A binder for this site on an Enterobacteriaceae plasmid maintenance system killer family protein has to satisfy a chemically mixed surface. Nonpolar side chains that favor burial lie among glutamates, arginines and histidines, which need polar partners in exchange for the water they lose.

The target sequence is: MIHSFEEKNLEQLFTSGKSQSGLPTDITNSLKRALNELHAAGSEADLIRLKSRNYEKIHHTRLRERERAGDMSSIRVSSKYRLLFTWANGGANRVKLTAHAHA

The starting binder is a nanobody: EVQLQASGGGLVQAGGSLRLSCAASGSSYYVVLMAWYRQSPGKERELVAKSIIGITEVADSVKGRFTISNDAAKNTVDLQMNSLKPEDTAVYYCNAEVVTYYGGTYIYSDVWGQGTQVTVSS

This is the structural model for those sequences.
């Protein structure tokens, strides 16, 4: 279950199903599907079983803010994008979208 | 490792404009957010603007005057500063929160660029 979003446009996509300004339009359907699968998950084990989502734990070396402490998790949306979140209290918290980049 | 390079600072008269650029380079990484901070002598470093995919936010003190934007072609995050005031004088720092792959695992970390001086004369 999704408990919270970091980004308002991502929350609006999830609640309304309508495209939002600033989100990548080429992944709208995959992003909506990934959000629905994240919301349907009762545990991280459910996410791990979604092999196409490539669930990964993310470890912290340093945090910018203390309320963001603790390990994060991610699932794949596409080759360029992943959802990041913290799993706590039976759900995904502070869900955000990230883009892959390289030099 | 990810490195950030800030540029575009300088001396400008009140009412003028400057554009700061933050270029990101390094091995393959995911960007969580990019931000601009500033620090004046004797004050704490303060957030000026931040950019997450699809959302930008600016501090109340610069709202309507500063705009943050991404340039995907140059892999930069820019801060457009208009209607500059003497109180905007500070060292400006760009910052990124990133996820990198290192030693078989994904690492969430905080990266800072060098500061660039902005001086606004009356």
């Amino acid at each position: 279950m999704i408990h919270s979003f970091e980004e308002k446009n991502l929350e609006q996509l999830f609640t309304s199903g309508k495209s939002q300004s600033g989100l990548p339009t080429d992944i709208t359907n995959s992003l909506k599907r990934a959000l629905n699968e994240l919301h349907a998950a009762g545990s991280e084990a459910d996410l791990i079983r979604l092999k196409s989502r490539n669930y990964e734990k993310i470890h912290h070396t340093r945090l910018r803010e203390r309320e963001r402490a603790g390990d994060m998790s991610s699932i794949r949306v596409s080759s360029k994008y992943r959802l990041l979140f913290t799993w706590a209290n039976g759900g995904a918290n502070r869900v955000k979208l990230t883009a892959h980049a390289h030099a | 490792e990810v490195q950030l390079q800030a540029s575009g600072g300088g001396l400008v008269q009140a009412g003028g404009s400057l554009r700061l650029s933050c270029a990101a380079s390094g091995s393959s990484y995911y960007v969580v957010l990019m931000a601009w901070y500033r620090q004046s002598p004797g004050k704490e470093r303060e957030l000026v603007a931040k950019s997450i995919i699809g959302i930008t936010e600016v501090a109340d003190s610069v709202k309507g005057r500063f705009t943050i934007s991404n340039d995907a072609a140059k892999n930069t995050v820019d801060l457009q500063m208009n209607s500059l005031k003497p109180e905007d004088t500070a060292v400006y720092y760009c910052n990124a929160e990133v996820v990198t792959y290192y030693g078989g695992t994904y690492i969430y970390s905080d990266v800072w660029g060098q500061g660039t001086q902005v001086t606004v004369s009356s």

Residues are numbered sequentially along each chain, not by an antibody scheme. All structures and binding outcomes here are computed from modelled interfaces rather than measured. Each mutant is built on the running best, initially the starting nanobody.

Following I53L in CDR2, the complex shows impaired predicted binding. Leucine only moves a branch of the side chain, but neither version can be placed reliably on the target, so contacts cannot explain the loss.

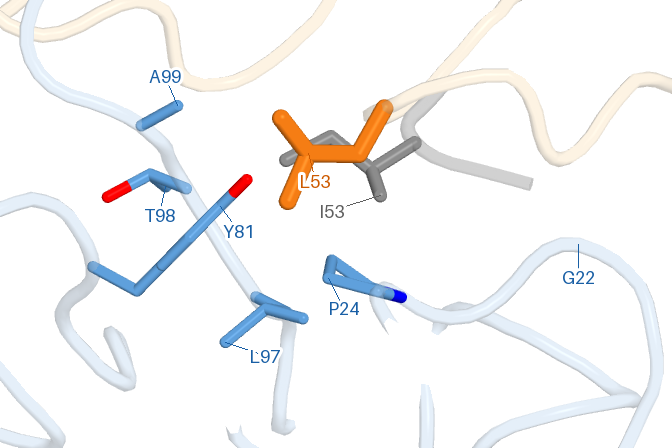
I53L is shown with the old side chain gray, the new one orange, and target residues including Tyr81 and Leu97 blue. Here and below, any dashes link polar atoms that lie close in one sampled model; only those that persist from model to model count as bonds in the text.

Next to the running best, the G26T/Y30H/N95H mutant is predicted to bind worse. CDR1 gives up a flexible glycine, and histidines enter CDR1 and CDR3. With the binding geometry still uncertain, the cause remains open.

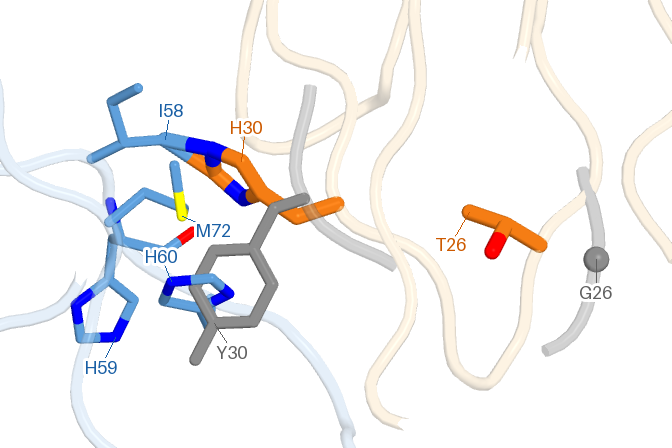
Y30H and G26T appear with target Ile58, His59 and His60, the old binder overlaid on the new pose.

The Y30N/Y106T/D110W mutant is expected to bind less strongly than the running best. Two aromatic rings become small polar groups and an acid becomes a bulky indole, again without a dependable interface to interpret.

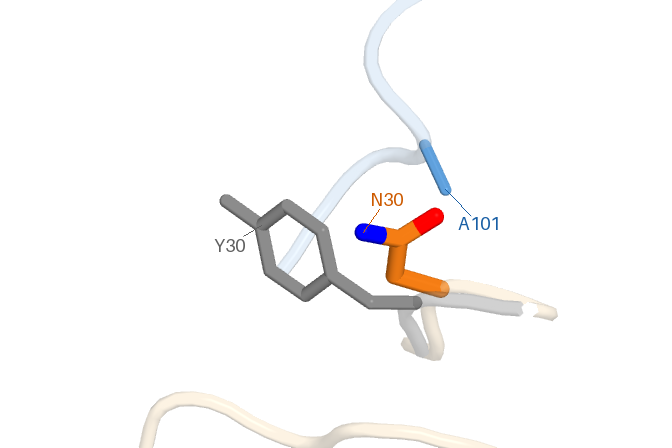
Y30N appears with target Ala101, the old binder superimposed on the new pose.

Carrying Y106V in CDR3, the binder is essentially unchanged in predicted binding. Its placement is too uncertain to say what the ring or the smaller valine touches, and tyrosine stays.

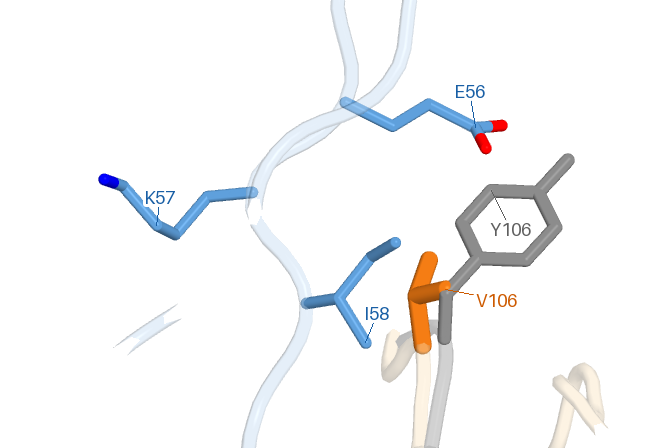
Y106V is shown with target Glu56, Lys57 and Ile58.

Following S27T, S28Q and Y30E, the complex is predicted to be less stable. CDR1 enlarges two serines and trades a ring for a negative charge, but no trustworthy contacts show which change matters.

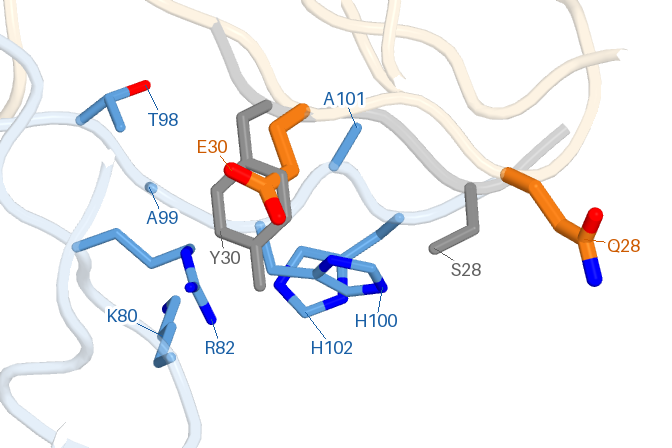
Y30E and S28Q appear with target residues including Arg82, Thr98 and His100.

Set against the running best, I53Y/I107L/Y108H is inferior in computed binding. CDR2 gains a ring while CDR3 exchanges one for a smaller, more polar one. The geometry stays unresolved, and the starting nanobody remains the running best.

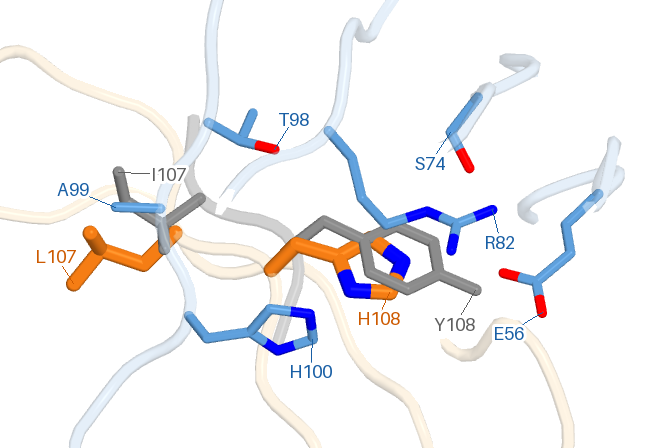
Y108H and I107L appear with target Glu56, Arg82 and His100, the old binder overlaid on the new pose.

Following I55S in CDR2, the complex shows greatly improved predicted binding. The nanobody now adopts a well-defined position, with its Ser55 against target Glu7. A small hydroxyl side chain plausibly suits this charged patch better than a bulky hydrocarbon. This mutant becomes the running best.

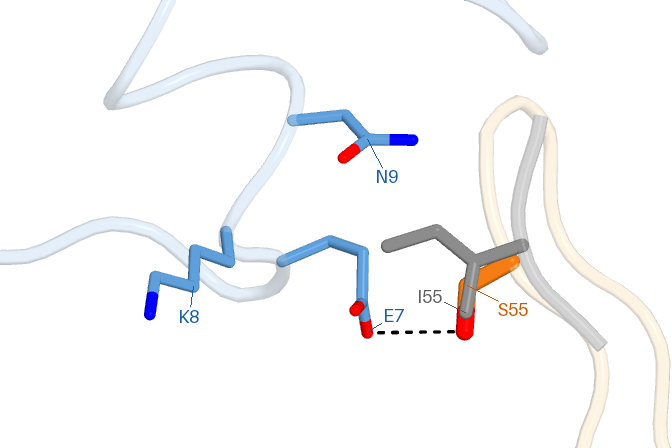
I55S is shown with target Glu7, Lys8 and Asn9.

Next to the running best, S28A/I52P/Y106A is predicted to bind worse. Binder Ala28 lacks the hydroxyl that hydrogen-bonds to target His100, and Pro52 only grazes target Glu7, where isoleucine rests against it. Binder Ala106 keeps the backbone bond to target His59 and contact with Ile58 but loses target Glu56. Any of these losses could contribute, and a new bond from binder Tyr101 to that glutamate apparently does not offset them.

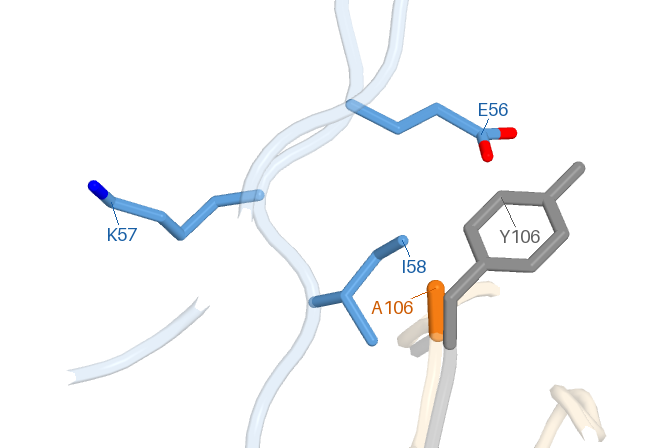
Y106A is shown with target Glu56, Lys57 and Ile58.

The I52F/I53V/G54L mutant is predicted to bind far more strongly than the running best. Binder Gly54 offers only backbone bonds, to target Asn9 and Gly22. Leucine bonds through its backbone to target Glu7 and Asn9, and adds a side chain that nestles among target Leu10, Leu23 and Leu97. Binder Phe52 reaches target Glu6 as well as Glu7, while the shorter Val53 retains target Tyr81, Leu97 and Thr98. Burying leucine among leucines is an attractive explanation, though no substitution is tested alone. All three are carried forward.

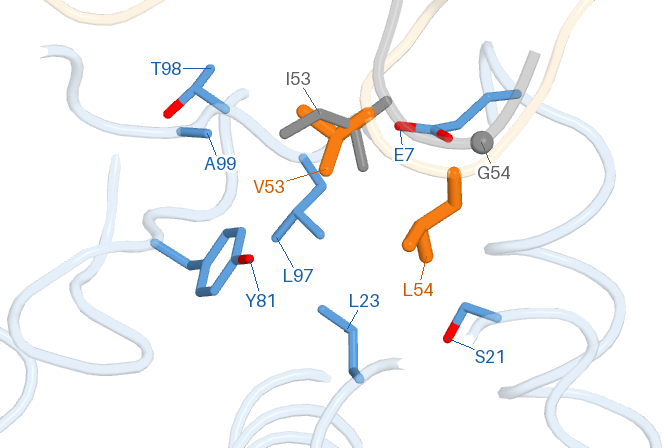
I53V and G54L appear with target residues including Leu23, Tyr81 and Leu97.

Carrying V32W, L54H and Y106W, the binder is severely impaired in predicted binding and no longer has a reliable placement. In the running best, binder Val32 fits against target Leu84, Lys96 and Thr98, and Tyr106 against target Glu56 and Ile58. Tryptophan may crowd either spot, while polar histidine may suit the target's leucine cluster poorly.

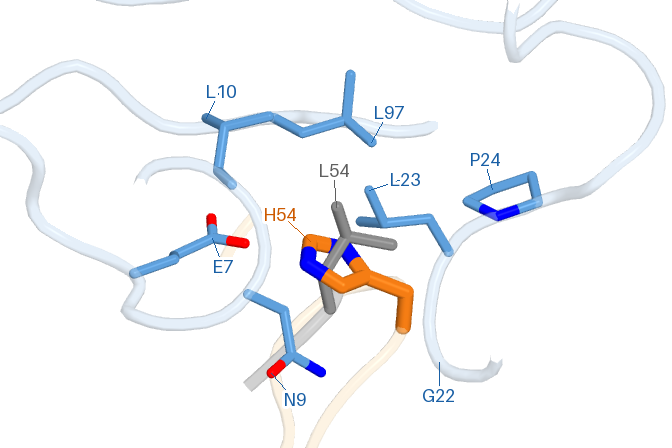
L54H is shown with target residues including Leu10, Leu23 and Leu97.

Following G26A, L54P and I107Y, the modelled complex is far less stable. Binder Pro54 touches target Pro24, giving up the leucine cluster and the backbone bonds to target Glu7 and Asn9. Proline's rigid ring and missing amide hydrogen could account for this, although its effect is not isolated. Binder Tyr107 gains contact with target His59, but the nanobody shifts and CDR1 loses its bonds to target His100 and Ala101.

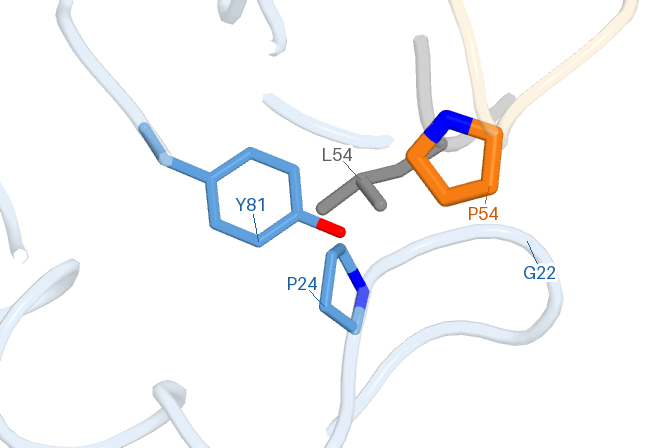
L54P appears with target Gly22, Pro24 and Tyr81, the old binder overlaid on the new pose.

Set against the running best, S28L is inferior in predicted binding. Leucine cannot replace serine's hydrogen bond to target His100 and merely brushes target Ala101. Binder Val31 also loses its backbone bond to target Ala99, although binder Tyr30 finds new bonds to target Glu56 and Arg82. The small serine seems to help align CDR1 along the target chain.

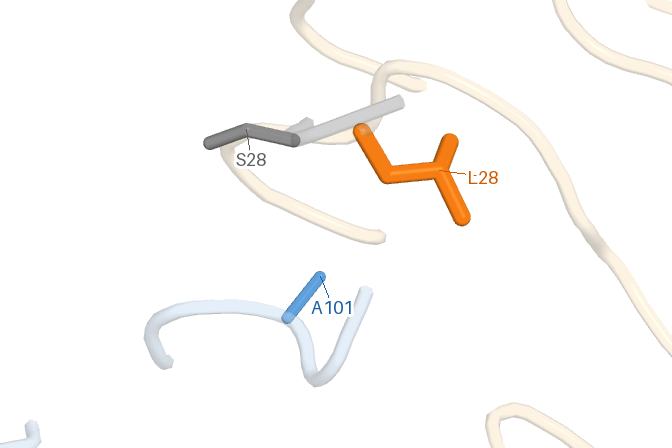
S28L appears with target Ala101, the old binder superimposed on the new pose.

Following Y106L, the complex shows about the same predicted binding. Like tyrosine, leucine lies against target Glu56 and Ile58 and keeps the backbone bond to target His59, suggesting that a ring is not essential here. The substitution is not kept.

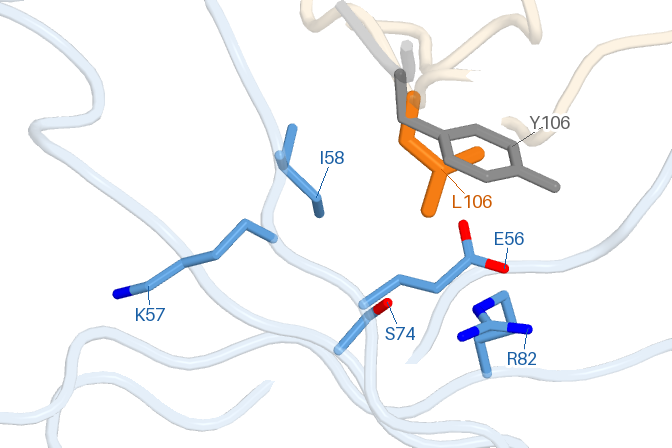
Y106L is shown with target residues including Glu56, Ile58 and Arg82.

Next to the running best, S28Q/V53M/L54Y is predicted to bind far worse, and its position on the target becomes uncertain. All three side chains grow, so they may overfill the places by target His100, Tyr81 and the leucine cluster, but no reliable new contacts confirm this.

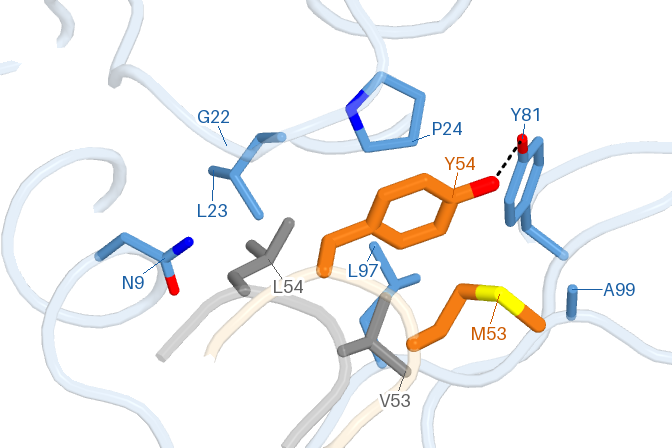
L54Y and V53M appear with target residues including Leu23, Tyr81 and Leu97.

The S27T mutant is expected to bind about as strongly as the running best. Binder Ser27 only skims target Ala103 and threonine makes no lasting contact, so the extra methyl probably has little to gain or disturb. Serine stays.

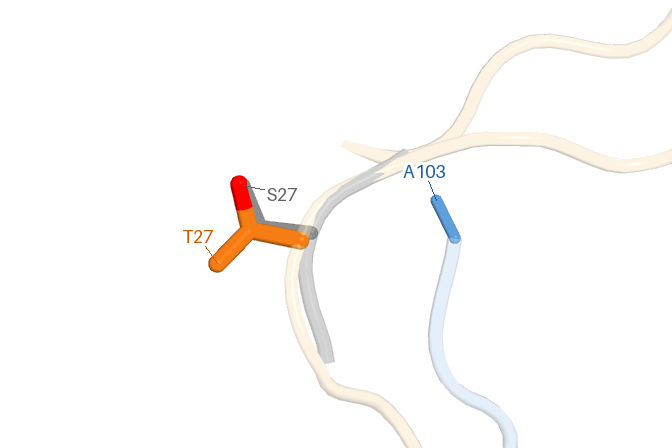
S27T is shown with target Ala103.

Carrying Y106F and S109K in CDR3, the binder is improved in predicted binding. Phe106, lacking tyrosine's hydroxyl, keeps the earlier contacts and adds target Arg82. Binder Lys109 hydrogen-bonds to target Thr61, which serine scarcely reaches. Nearby, binder Tyr108 and Asp110 gain contact with target Glu65, though Tyr108 leaves target Leu84. The loop may sit more snugly as a whole, and both substitutions enter the running best without either earning sole credit.

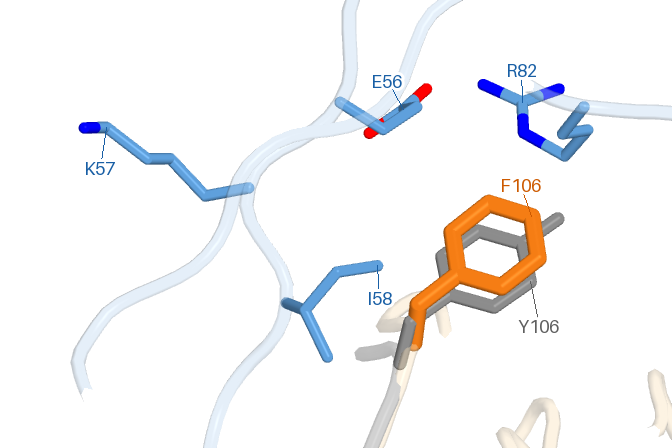
Y106F is shown with target Glu56, Lys57, Ile58 and Arg82.

Following Y29T and V53I, the complex is predicted to be less stable. Binder Thr29 preserves tyrosine's backbone bond and packing with target Ala101, whereas Ile53 lacks valine's contact with target Tyr81. Binder Tyr30 also loses target Thr98, and binder Leu54 loses target Ser21. Subtle repacking may be responsible, but isoleucine does reach Tyr81 in an earlier design, so the cause is unclear.

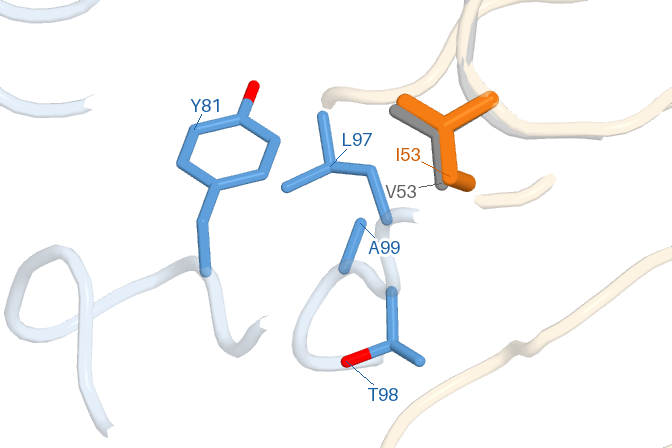
V53I is shown with target Tyr81, Leu97, Thr98 and Ala99.

The best design overall carries I52F, I53V, G54L, I55S, Y106F and S109K, and is predicted to bind far better than the start.

Its sequence is: EVQLQASGGGLVQAGGSLRLSCAASGSSYYVVLMAWYRQSPGKERELVAKSFVLSTEVADSVKGRFTISNDAAKNTVDLQMNSLKPEDTAVYYCNAEVVTYYGGTFIYKDVWGQGTQVTVSS

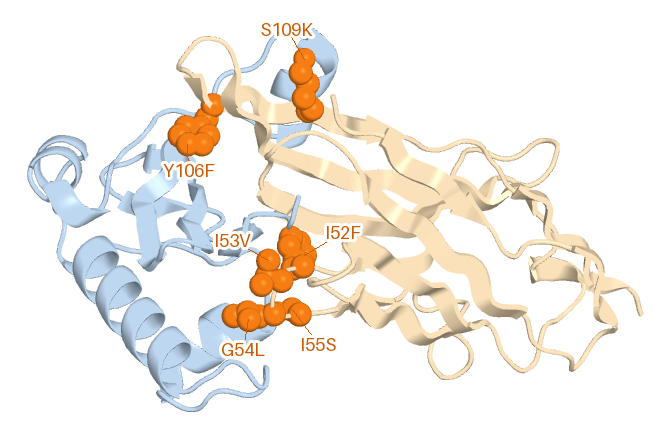
The final complex shows the target in pale blue and the binder in pale orange, with side chains that differ from the start as orange spheres.

For this target, the predictions favor a CDR2 that combines polar contacts with closely fitted hydrophobic ones. The clearest evidence supports a small, polar Ser55, which in the final model hydrogen-bonds to target Glu7 and the backbone of target Lys8 and Asn9. Binder Phe52, Val53 and Leu54 are favored as a group, placing a ring against the target's glutamates and aliphatic side chains against its Tyr81 and leucine cluster.

In CDR1, the models favor keeping Ser28 for target His100, along with backbone pairing from binder Tyr29 and Val31 to target Ala101 and Ala99. In CDR3, position 106 accepts leucine or a six-membered ring against target Ile58, with phenylalanine favored alongside a long, polar Lys109. Binder residues 106 and 108 pair with the backbone of target His59. Target Arg68 receives salt bridges from binder Glu97 and Asp110 and hydrogen bonds from binder Tyr37 and Asn95, though none of these is tested alone.

The predictions argue against leucine at binder position 28, isoleucine at 55 and, at least in the starting design, leucine at 53. The steepest predicted losses all come from combinations that replace binder Leu54 with histidine, proline or tyrosine, so that leucine is worth preserving.